# Reading an Interface: A Binder for a Bacterial PTS IIB Protein

The surface covered here is mostly one helix of the target, rich in oily side chains, with a short loop after it and a more polar patch beside it. The target is the IIB component of a D-glucosaminate-specific PTS system from Eubacteriales, and the sequence shown may be one domain of it. PTS proteins pass phosphate along a chain to sugars as they enter the cell.

Target sequence: MANIGLIRIDYRLVHGQVVVRWSKAVHPDRIVVIDDVLCKDEMMMLVYKMAAPKNYEFSLLGTSDFIEKWKADTFQDETLLVLFQTVESCYKAFEEGMPMDKVQLGNCPKEPGKTDVCKYIFLSDAEAGMLEKMKESGVTICMQNVPDDRELKYSVIEKKMKK

The binder is a 68-residue miniprotein of three helices. Starting design: MEEFLRRFREMLDSGASLEELAEYLEEMGEYMVGNLQEKIKATDEGIEEYDDFIDQLIEMIREWNRRQ

Structure prediction before any mutation:
Amino acid sequence: MANIGLIRIDYRLVHGQVVVRWSKAVHPDRIVVIDDVLCKDEMMMLVYKMAAPKNYEFSLLGTSDFIEKWKADTFQDETLLVLFQTVESCYKAFEEGMPMDKVQLGNCPKEPGKTDVCKYIFLSDAEAGMLEKMKESGVTICMQNVPDDRELKYSVIEKKMKK
Amino acid sequence: MEEFLRRFREMLDSGASLEELAEYLEEMGEYMVGNLQEKIKATDEGIEEYDDFIDQLIEMIREWNRRQ
């Protein structure tokens, strides 16, 4: 049965922090991007495959497709590094039954109306609500940009969102 | 990296097939990712160069998609 070494929410998906720092920290067999829009964009799929380190397998899949492959034991004994672009995409996978022990927020960009939670992490009330529901179901929520940084815990989100 | 982006843009503008684009990206990715991993291992500046390259490539594709 495959093992999920990291679930990371990162708006930039396969970028330098993932290529160099997180891939080395996790030592995955496969990097998996789960995205219901990108999985239908052949050109974007080619770009992210090109961006991923050559020494790992790479898959860009829709949510239901990933869950079907997971249930079918398609990944066998692989260690997976799983990436979502947004909190909403991760929450959708959670609702559809993807197993999640821990979710790391790496980059959630600034947008109008979002709350500044910590460096690189801005959240809307809707996104915070999604994370709260995951936390209530037993998912560990943390924030960390690079492996050398101190890991920030869910309580930071809770405090910042309670204005 | 700028030369790779320029050639990729030219291929898009000239109507290159998906297979031709994939072959070019694979060729350049082996070179670019390998060099960038060596730089990123050494400096944060290398990470920003890599990220800028990927961002420009993505924007180029988004612009192309809007024309289709």

On the target, the oily helix includes M43, M44, L46, V47, Y48, M50 and A51. The loop holds A52, P53 and K54, and the polar patch includes H15, G16, Q17 and R21. In the starting design, the binder's helices 2 and 3 make nearly all the contacts. Every structure and every effect on binding described below is computed from models, not measured in a laboratory. Each design is compared with the running best, and its replacements are kept only if it overtakes that design.

## 1. F8L/I40M/D51Q

What happens when three binder positions change at once: F8 in helix 1, which only grazes the target's M43; I40 in helix 2, which rests on V20; and D51 in helix 3, which forms a salt bridge with R12, touches H15 and hydrogen-bonds to the backbone of G16?

The design is predicted to weaken binding, so the starting design remains the running best. L8 loses the target, M40 moves to G16 and Q17, and Q51 keeps only a hydrogen bond with R12 and contact with R12 and G16. Glutamine has no charge, so the lost salt bridge is a likely cost, though three replacements share the result.

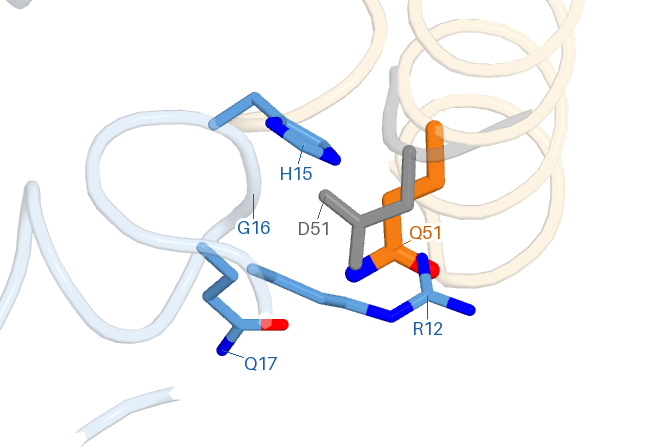
Close-up of D51Q, with the old side chain in gray, the new one in orange and the target's R12, H15, G16 and Q17 in blue. Throughout, dashed lines are the polar contacts of just the one model drawn; the description keeps to bonds found in a majority of the models.

## 2. K41L/N65K

K41, in helix 2, sits near the target's K24, a like charge. N65, near the end of helix 3, hydrogen-bonds with the target's D41. How does the prediction change with leucine at 41 and lysine at 65?

This design comes out ahead in the prediction and becomes the running best, carrying both replacements forward. L41 now rests on V20, and K65 forms a salt bridge with D41. Removing a repulsion and adding an attraction probably both help, but the two are not tested apart.

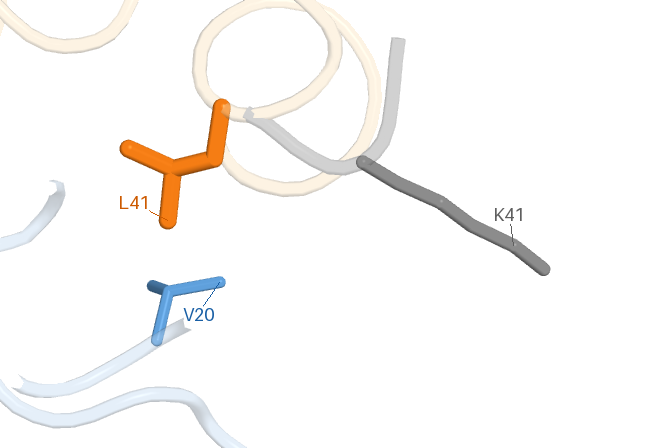
Close-up of K41L with the old binder laid onto the new pose, showing the target's V20.

## 3. L18M/L25D/Q37A

All three positions lie in helix 2. L18 rests on the target's M43, L25 nestles against M43, L46 and V47, and the side chain of Q37 hydrogen-bonds to the backbone of M50, A52 and K54. Does the binder tolerate methionine, aspartate and alanine here?

The calculation disfavors the design by a wide margin, and the running best stands. M18 reaches E42, M43 and L46. D25 gains a salt bridge with K54 but leaves its three oily neighbors for M50, while A37 touches nothing on the target. Alanine cannot make the side-chain hydrogen bonds of glutamine, which probably contributes, as may the charge at 25.

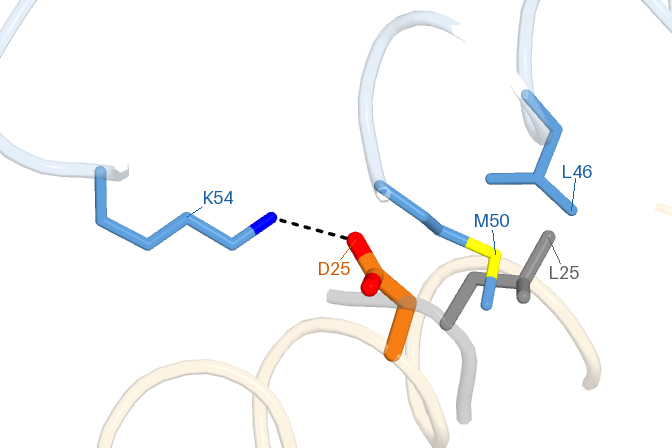
Close-up of L25D with the old binder laid onto the new pose, showing the target's L46, M50 and K54.

## 4. L25A/M28N

Suppose L25, set against the target's M43, L46 and V47, becomes alanine, while M28, one helical turn along and resting on M50, becomes asparagine. Is the trimmed helix 2 still as good?

It is predicted to bind more weakly, and neither replacement is kept. A25 touches L46 and M50 but no longer M43 or V47, and N28 has no lasting contact with the target. The likely reason is that a smaller side chain and a more polar one cover less of this oily surface.

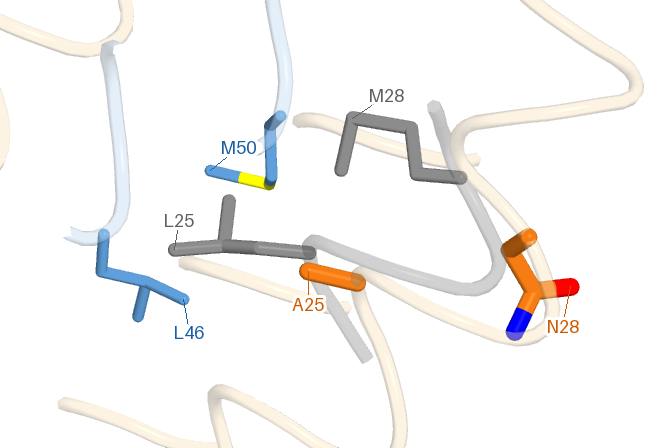
Close-up of L25A and M28N with the old binder laid onto the new pose, showing the target's L46 and M50.

## 5. Q37F/D51T/L57S

Q37 holds the target's backbone at M50, A52 and K54. D51 hydrogen-bonds with H15 and with the backbone of G16, and L57, in helix 3, rests on V47 and M50. Can phenylalanine, threonine and serine take over these roles?

The design falls far behind in the prediction, leaving the running best unchanged. F37 merely brushes V19, T51 still touches H15 but makes neither hydrogen bond, and S57 has only slight contact with V47 and M50. Phenylalanine's side chain cannot hydrogen-bond as glutamine's does, one plausible loss among three.

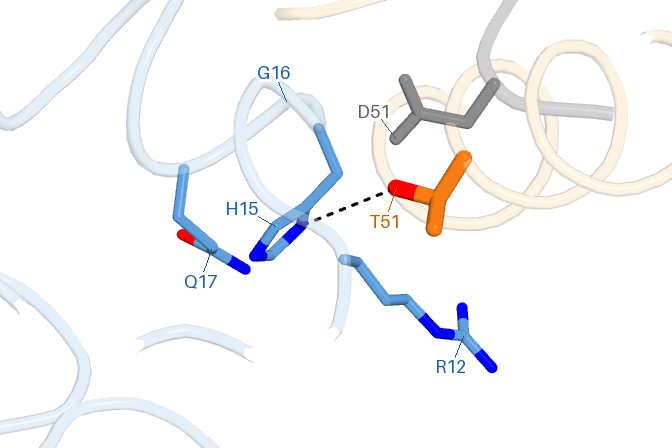
Close-up of D51T, showing the target's R12, H15, G16 and Q17.

## 6. I58K/I61V/K65I

Along helix 3, I58 rests on the target's M44, V47 and Y48, I61 lies against M43 and M44, and K65 pairs with D41. What follows if lysine, valine and isoleucine replace them?

The calculation disfavors this design, and none of the three is carried forward. K58 keeps M44 and Y48 and adds a hydrogen bond with Y48, but it leaves V47. V61 touches the same two methionines as before, whereas I65 has only slight contact with D41. Isoleucine carries no charge, so the lost salt bridge is a probable part of the cost.

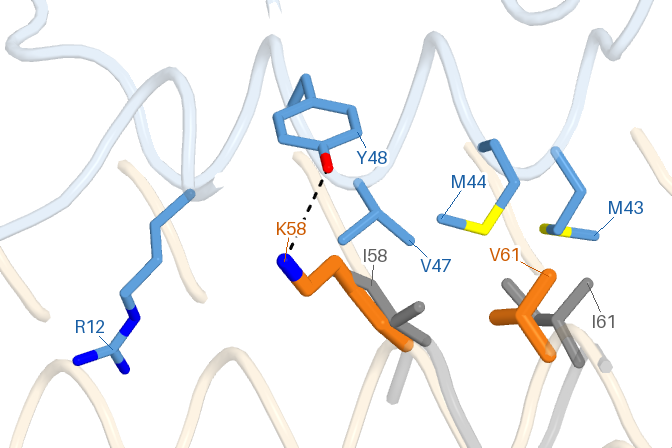
Close-up of I58K and I61V, showing the target's R12, M43, M44, V47 and Y48.

## 7. V33I/D44E/L57M

These replacements are conservative. V33, in helix 2, touches the target's K54; D44, at the start of helix 3, forms a salt bridge with R21; and L57 rests on V47 and M50. Do isoleucine, glutamate and methionine make any difference?

They do: the design is predicted to weaken binding, and the running best stays as it is. Yet I33 still touches K54, E44 still pairs with R21, and M57 gives up only M50. So small a change in contacts does not really explain the result.

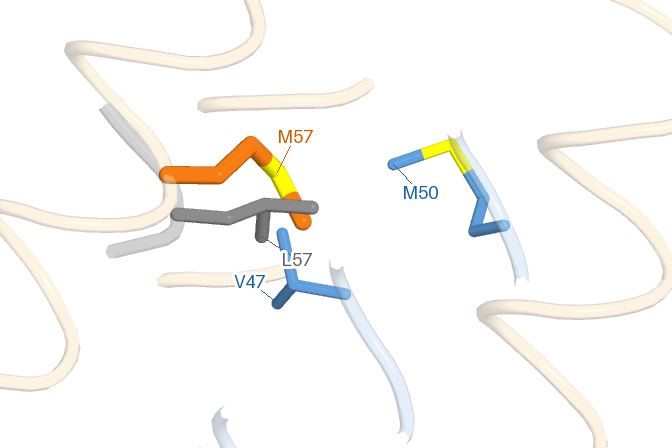
Close-up of L57M, showing the target's V47 and M50.

## 8. A22V/E26K/M28I

In helix 2, A22 just grazes the target's E42 and L46, E26 lies against L46, and M28 rests on M50. What does the calculation make of valine, lysine and isoleucine at these positions?

The design is predicted to bind much more tightly, and all three replacements enter the running best. V22 now rests firmly on E42 and L46, while K26 and I28 touch the same target residues as their predecessors. Valine's larger side chain probably fills space that alanine leaves open, but the shares of the other two cannot be separated.

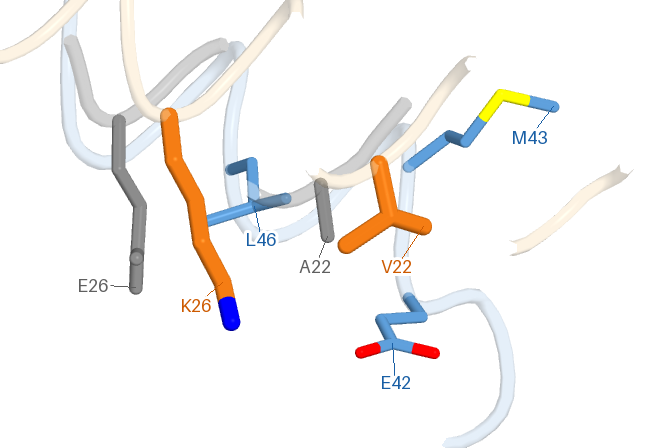
Close-up of A22V and E26K, showing the target's E42, M43 and L46.

## 9. D51E/I54P/I58L

D51 touches the target's H15 and hydrogen-bonds to the backbone of G16. I54, in the middle of helix 3, rests on V47, M50 and A51, and I58 covers M44, V47 and Y48. Would glutamate, proline and leucine serve as well?

Binding is predicted to weaken greatly, so the running best holds. E51 trades its old contacts for a hydrogen bond with Q17, P54 keeps only A51, and L58 touches all three of its former neighbors. Proline fits poorly in the middle of a helix, which makes it a likely contributor.

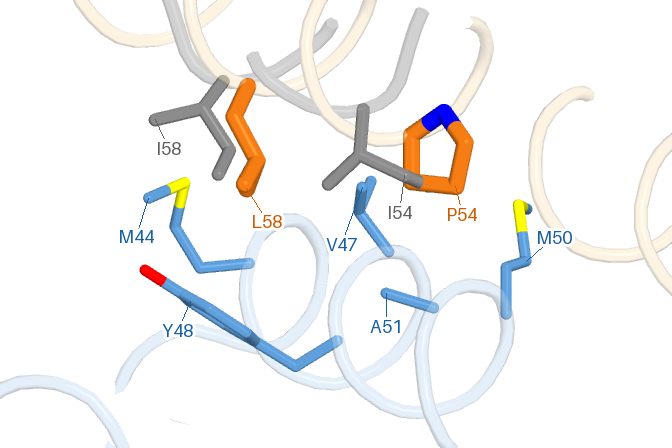
Close-up of I58L and I54P, showing the target's M44, V47, Y48, M50 and A51.

## 10. L25I/V33A/Q37M

L25 rests on the target's M43, L46 and V47, and V33 on K54. Q37 touches P53 and hydrogen-bonds to the backbone of M50, A52 and K54. What if they become isoleucine, alanine and methionine?

This design comes out behind in the prediction and is set aside. I25 reaches the same three residues, A33 hardly meets K54, and M37 still touches P53 but makes none of the hydrogen bonds. Methionine's nonpolar side chain is a poor substitute for glutamine's polar one, a likely reason for at least part of the drop.

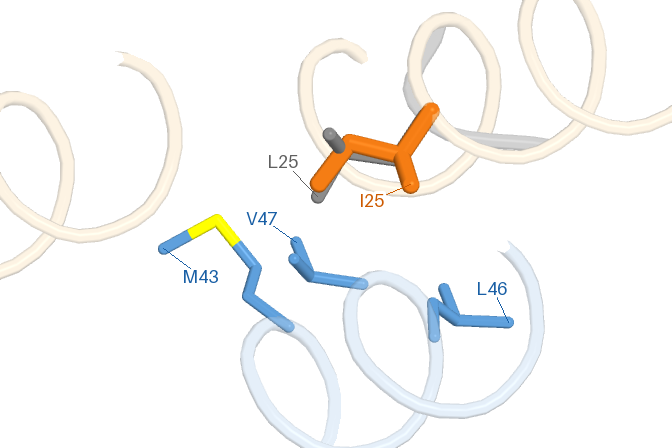
Close-up of L25I, showing the target's M43, L46 and V47.

## 11. Y50R/F53W/I61L

In helix 3, the side chain of Y50 hydrogen-bonds to the target's M50 backbone and rests on A51. F53 grazes M50, and I61 lies against M43 and M44. How does the design fare with arginine, tryptophan and leucine?

It is predicted to bind more weakly, and the running best is retained. R50 hydrogen-bonds to the backbone of A51 instead, W53 loses the target, and L61 keeps both methionines. Elsewhere, Q37 loses its hydrogen bonds to M50 and A52. That loss fits the result, but the contacts do not show which replacement causes it.

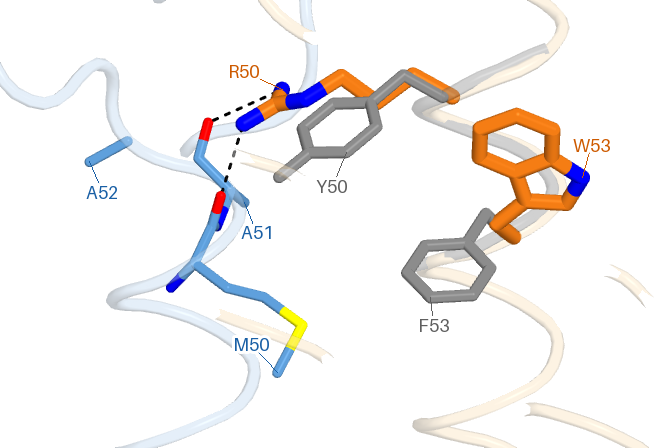
Close-up of Y50R and F53W, showing the target's M50, A51 and A52.

## 12. I58Y/K65Y

Can tyrosine work at two places in helix 3: at 58, where isoleucine rests on the target's M44, V47 and Y48, and at 65, where lysine forms a salt bridge with D41?

The calculation strongly disfavors it, and both replacements are dropped. Y58 holds on to M44 alone. Y65 hydrogen-bonds with D41 and also touches M43, but it has no positive charge to offer. The lost salt bridge and the reduced oily contact at 58 are both plausible causes.

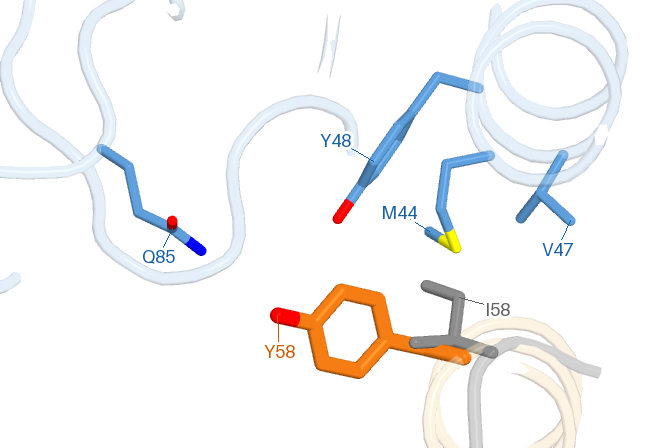
Close-up of I58Y, showing the target's M44, V47, Y48 and Q85.

## 13. F8Y/I54M/K65R

F8 grazes the target's M43, I54 rests on V47, M50 and A51, and K65 pairs with D41. Do the close relatives tyrosine, methionine and arginine preserve the binding?

Not in the prediction, where the design lands far behind the running best, which does not change. Y8 still only grazes M43, and R65 keeps the salt bridge with D41. M54, however, touches A51 alone, and Q37 again loses its hydrogen bonds to M50 and A52. The reduced oily contact at 54 probably matters, though it is not tested alone.

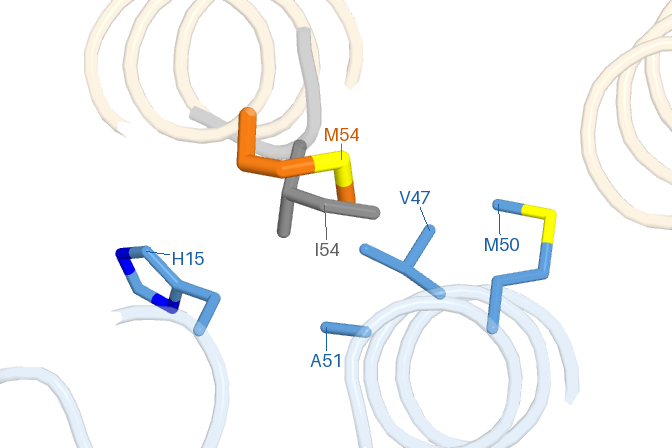
Close-up of I54M, showing the target's H15, V47, M50 and A51.

## 14. I54W/R62F/W64V

Here helix 3 takes a larger side chain at 54, where isoleucine rests on the target's V47, M50 and A51. Phenylalanine replaces R62, which lies on M44, and valine replaces W64, which lies on M43. Is more bulk at 54 an advantage?

The design is predicted to bind far more weakly, and the running best remains. W54 keeps its three neighbors and adds H15, and F62 stays on M44, but V64 loses the target. In helix 2, V22 loses E42, L25 loses M43 and I28 loses M50. Tryptophan may simply be too large here, disturbing the neighboring fit.

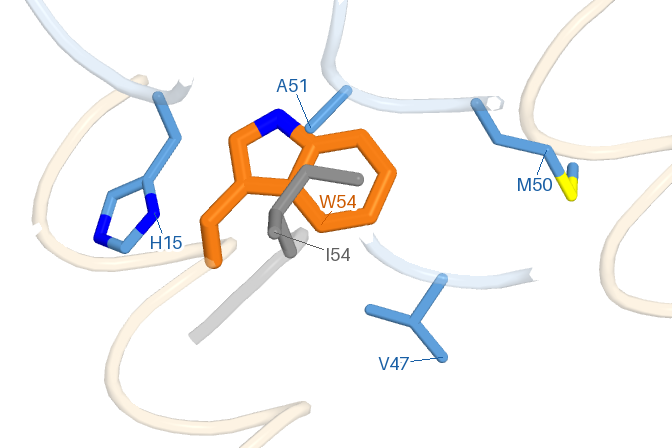
Close-up of I54W, showing the target's H15, V47, M50 and A51.

## 15. S14A/I40L/D44E

Neither S14, in helix 1, nor I40, in helix 2, has a lasting contact with the target in the running best, while D44 forms a salt bridge with R21. Do alanine, leucine and glutamate change anything?

The design is favored by the calculation and becomes the running best, with all three replacements carried forward. A14 and L40 still do not touch the target, and E44 pairs with R21 just as D44 does. The contacts therefore do not explain the gain.

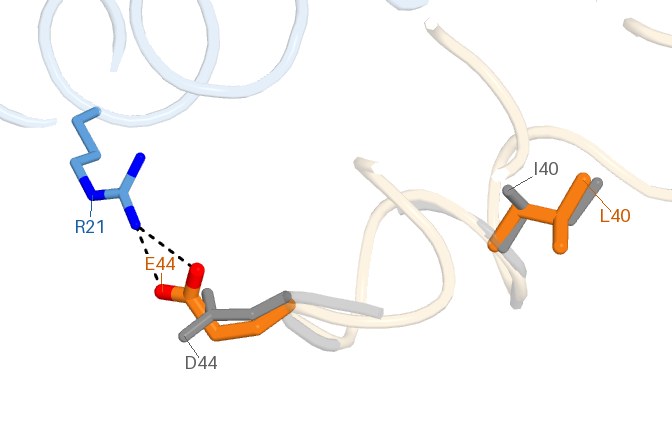
Close-up of D44E and I40L, showing the target's R21.

## 16. L21M/E38R/E44L

In helix 2, L21 rests on the target's M43 and E38 forms a salt bridge with K54. E44 pairs with R21. What becomes of the design with methionine, arginine and leucine?

It is predicted to weaken binding, and the running best is unchanged. M21 stays on M43, but R38 has no lasting contact and L44 only grazes R21. Two salt bridges are gone, and arginine has the same charge as K54, so lost charge pairing is a likely reason.

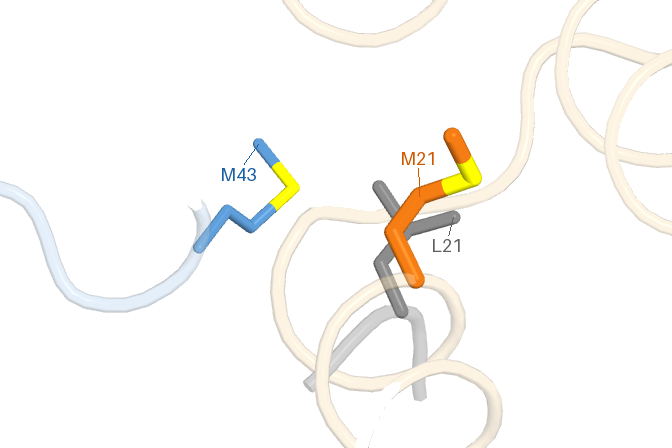
Close-up of L21M, showing the target's M43.

## 17. I28T/Q37Y

I28 rests on the target's M50, while Q37 touches P53 and hydrogen-bonds to the backbone of M50, A52 and K54. Can threonine and tyrosine replace them?

The design comes out far behind in the prediction, and neither replacement is kept. T28 scarcely meets M50, and Y37 rests on K54 without any of the three hydrogen bonds. Nearby, E38 loses its salt bridge with K54, and L41 loses V20 and P53. The missing hydrogen bonds probably account for part of the drop.

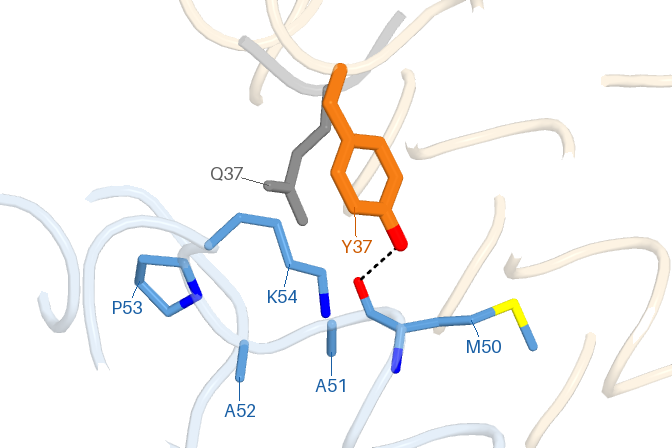
Close-up of Q37Y, showing the target's M50, A51, A52, P53 and K54.

## What this target wants from a binder

The overall best is the design from trial 15, which combines S14A, A22V, E26K, M28I, I40L, K41L, D44E and N65K. It is predicted to bind far more tightly than the starting design. Final design: MEEFLRRFREMLDAGASLEELVEYLKEIGEYMVGNLQEKLLATEEGIEEYDDFIDQLIEMIREWKRRQ

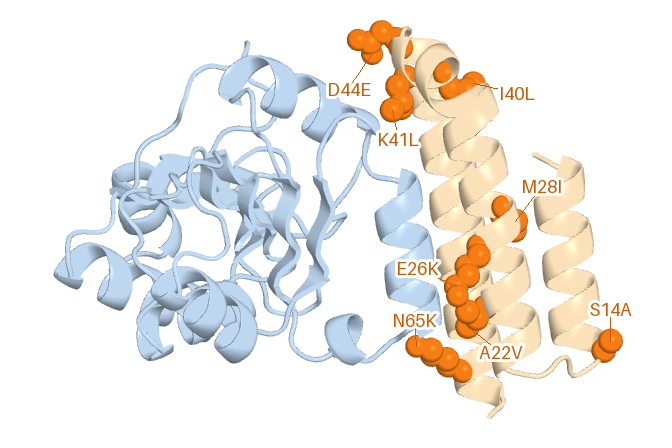
The whole final complex, with the target in pale blue, the binder in pale orange and the side chains that differ from the start as orange spheres.

The predictions favor an oily face on two helices, set against the target's helix from M43 to A51. In helix 2 it is carried by L18, L21, V22, L25 and I28; in helix 3 by I54, L57, I58 and I61. Fit seems to matter as well as oiliness: proline, methionine and tryptophan at 54 all appear in designs that fall far behind. Some losing designs keep their contacts at 25, 58 or 61, so the exact shape needed there is unsettled.

Q37 gives the most consistent lesson. Alanine, phenylalanine, methionine and tyrosine all lose its hydrogen bonds to the target's backbone, and every design containing one is disfavored. D51 looks similar, since glutamine, threonine and glutamate all lose the hydrogen bond to G16, but always alongside other replacements.

Charges should be matched: a negative side chain at 38 for K54, a negative one at 44 for R21, and a positive one at 65 for D41. Aspartate and glutamate both pair with R21. Arginine at 65 keeps its salt bridge in a losing design, so lysine's advantage over it is unproven.

What to avoid, then, is small or polar side chains in the oily face, proline in the middle of helix 3, and positive charge facing K24 or K54. Because most replacements are tried in groups, these are leanings of the calculation, not settled rules.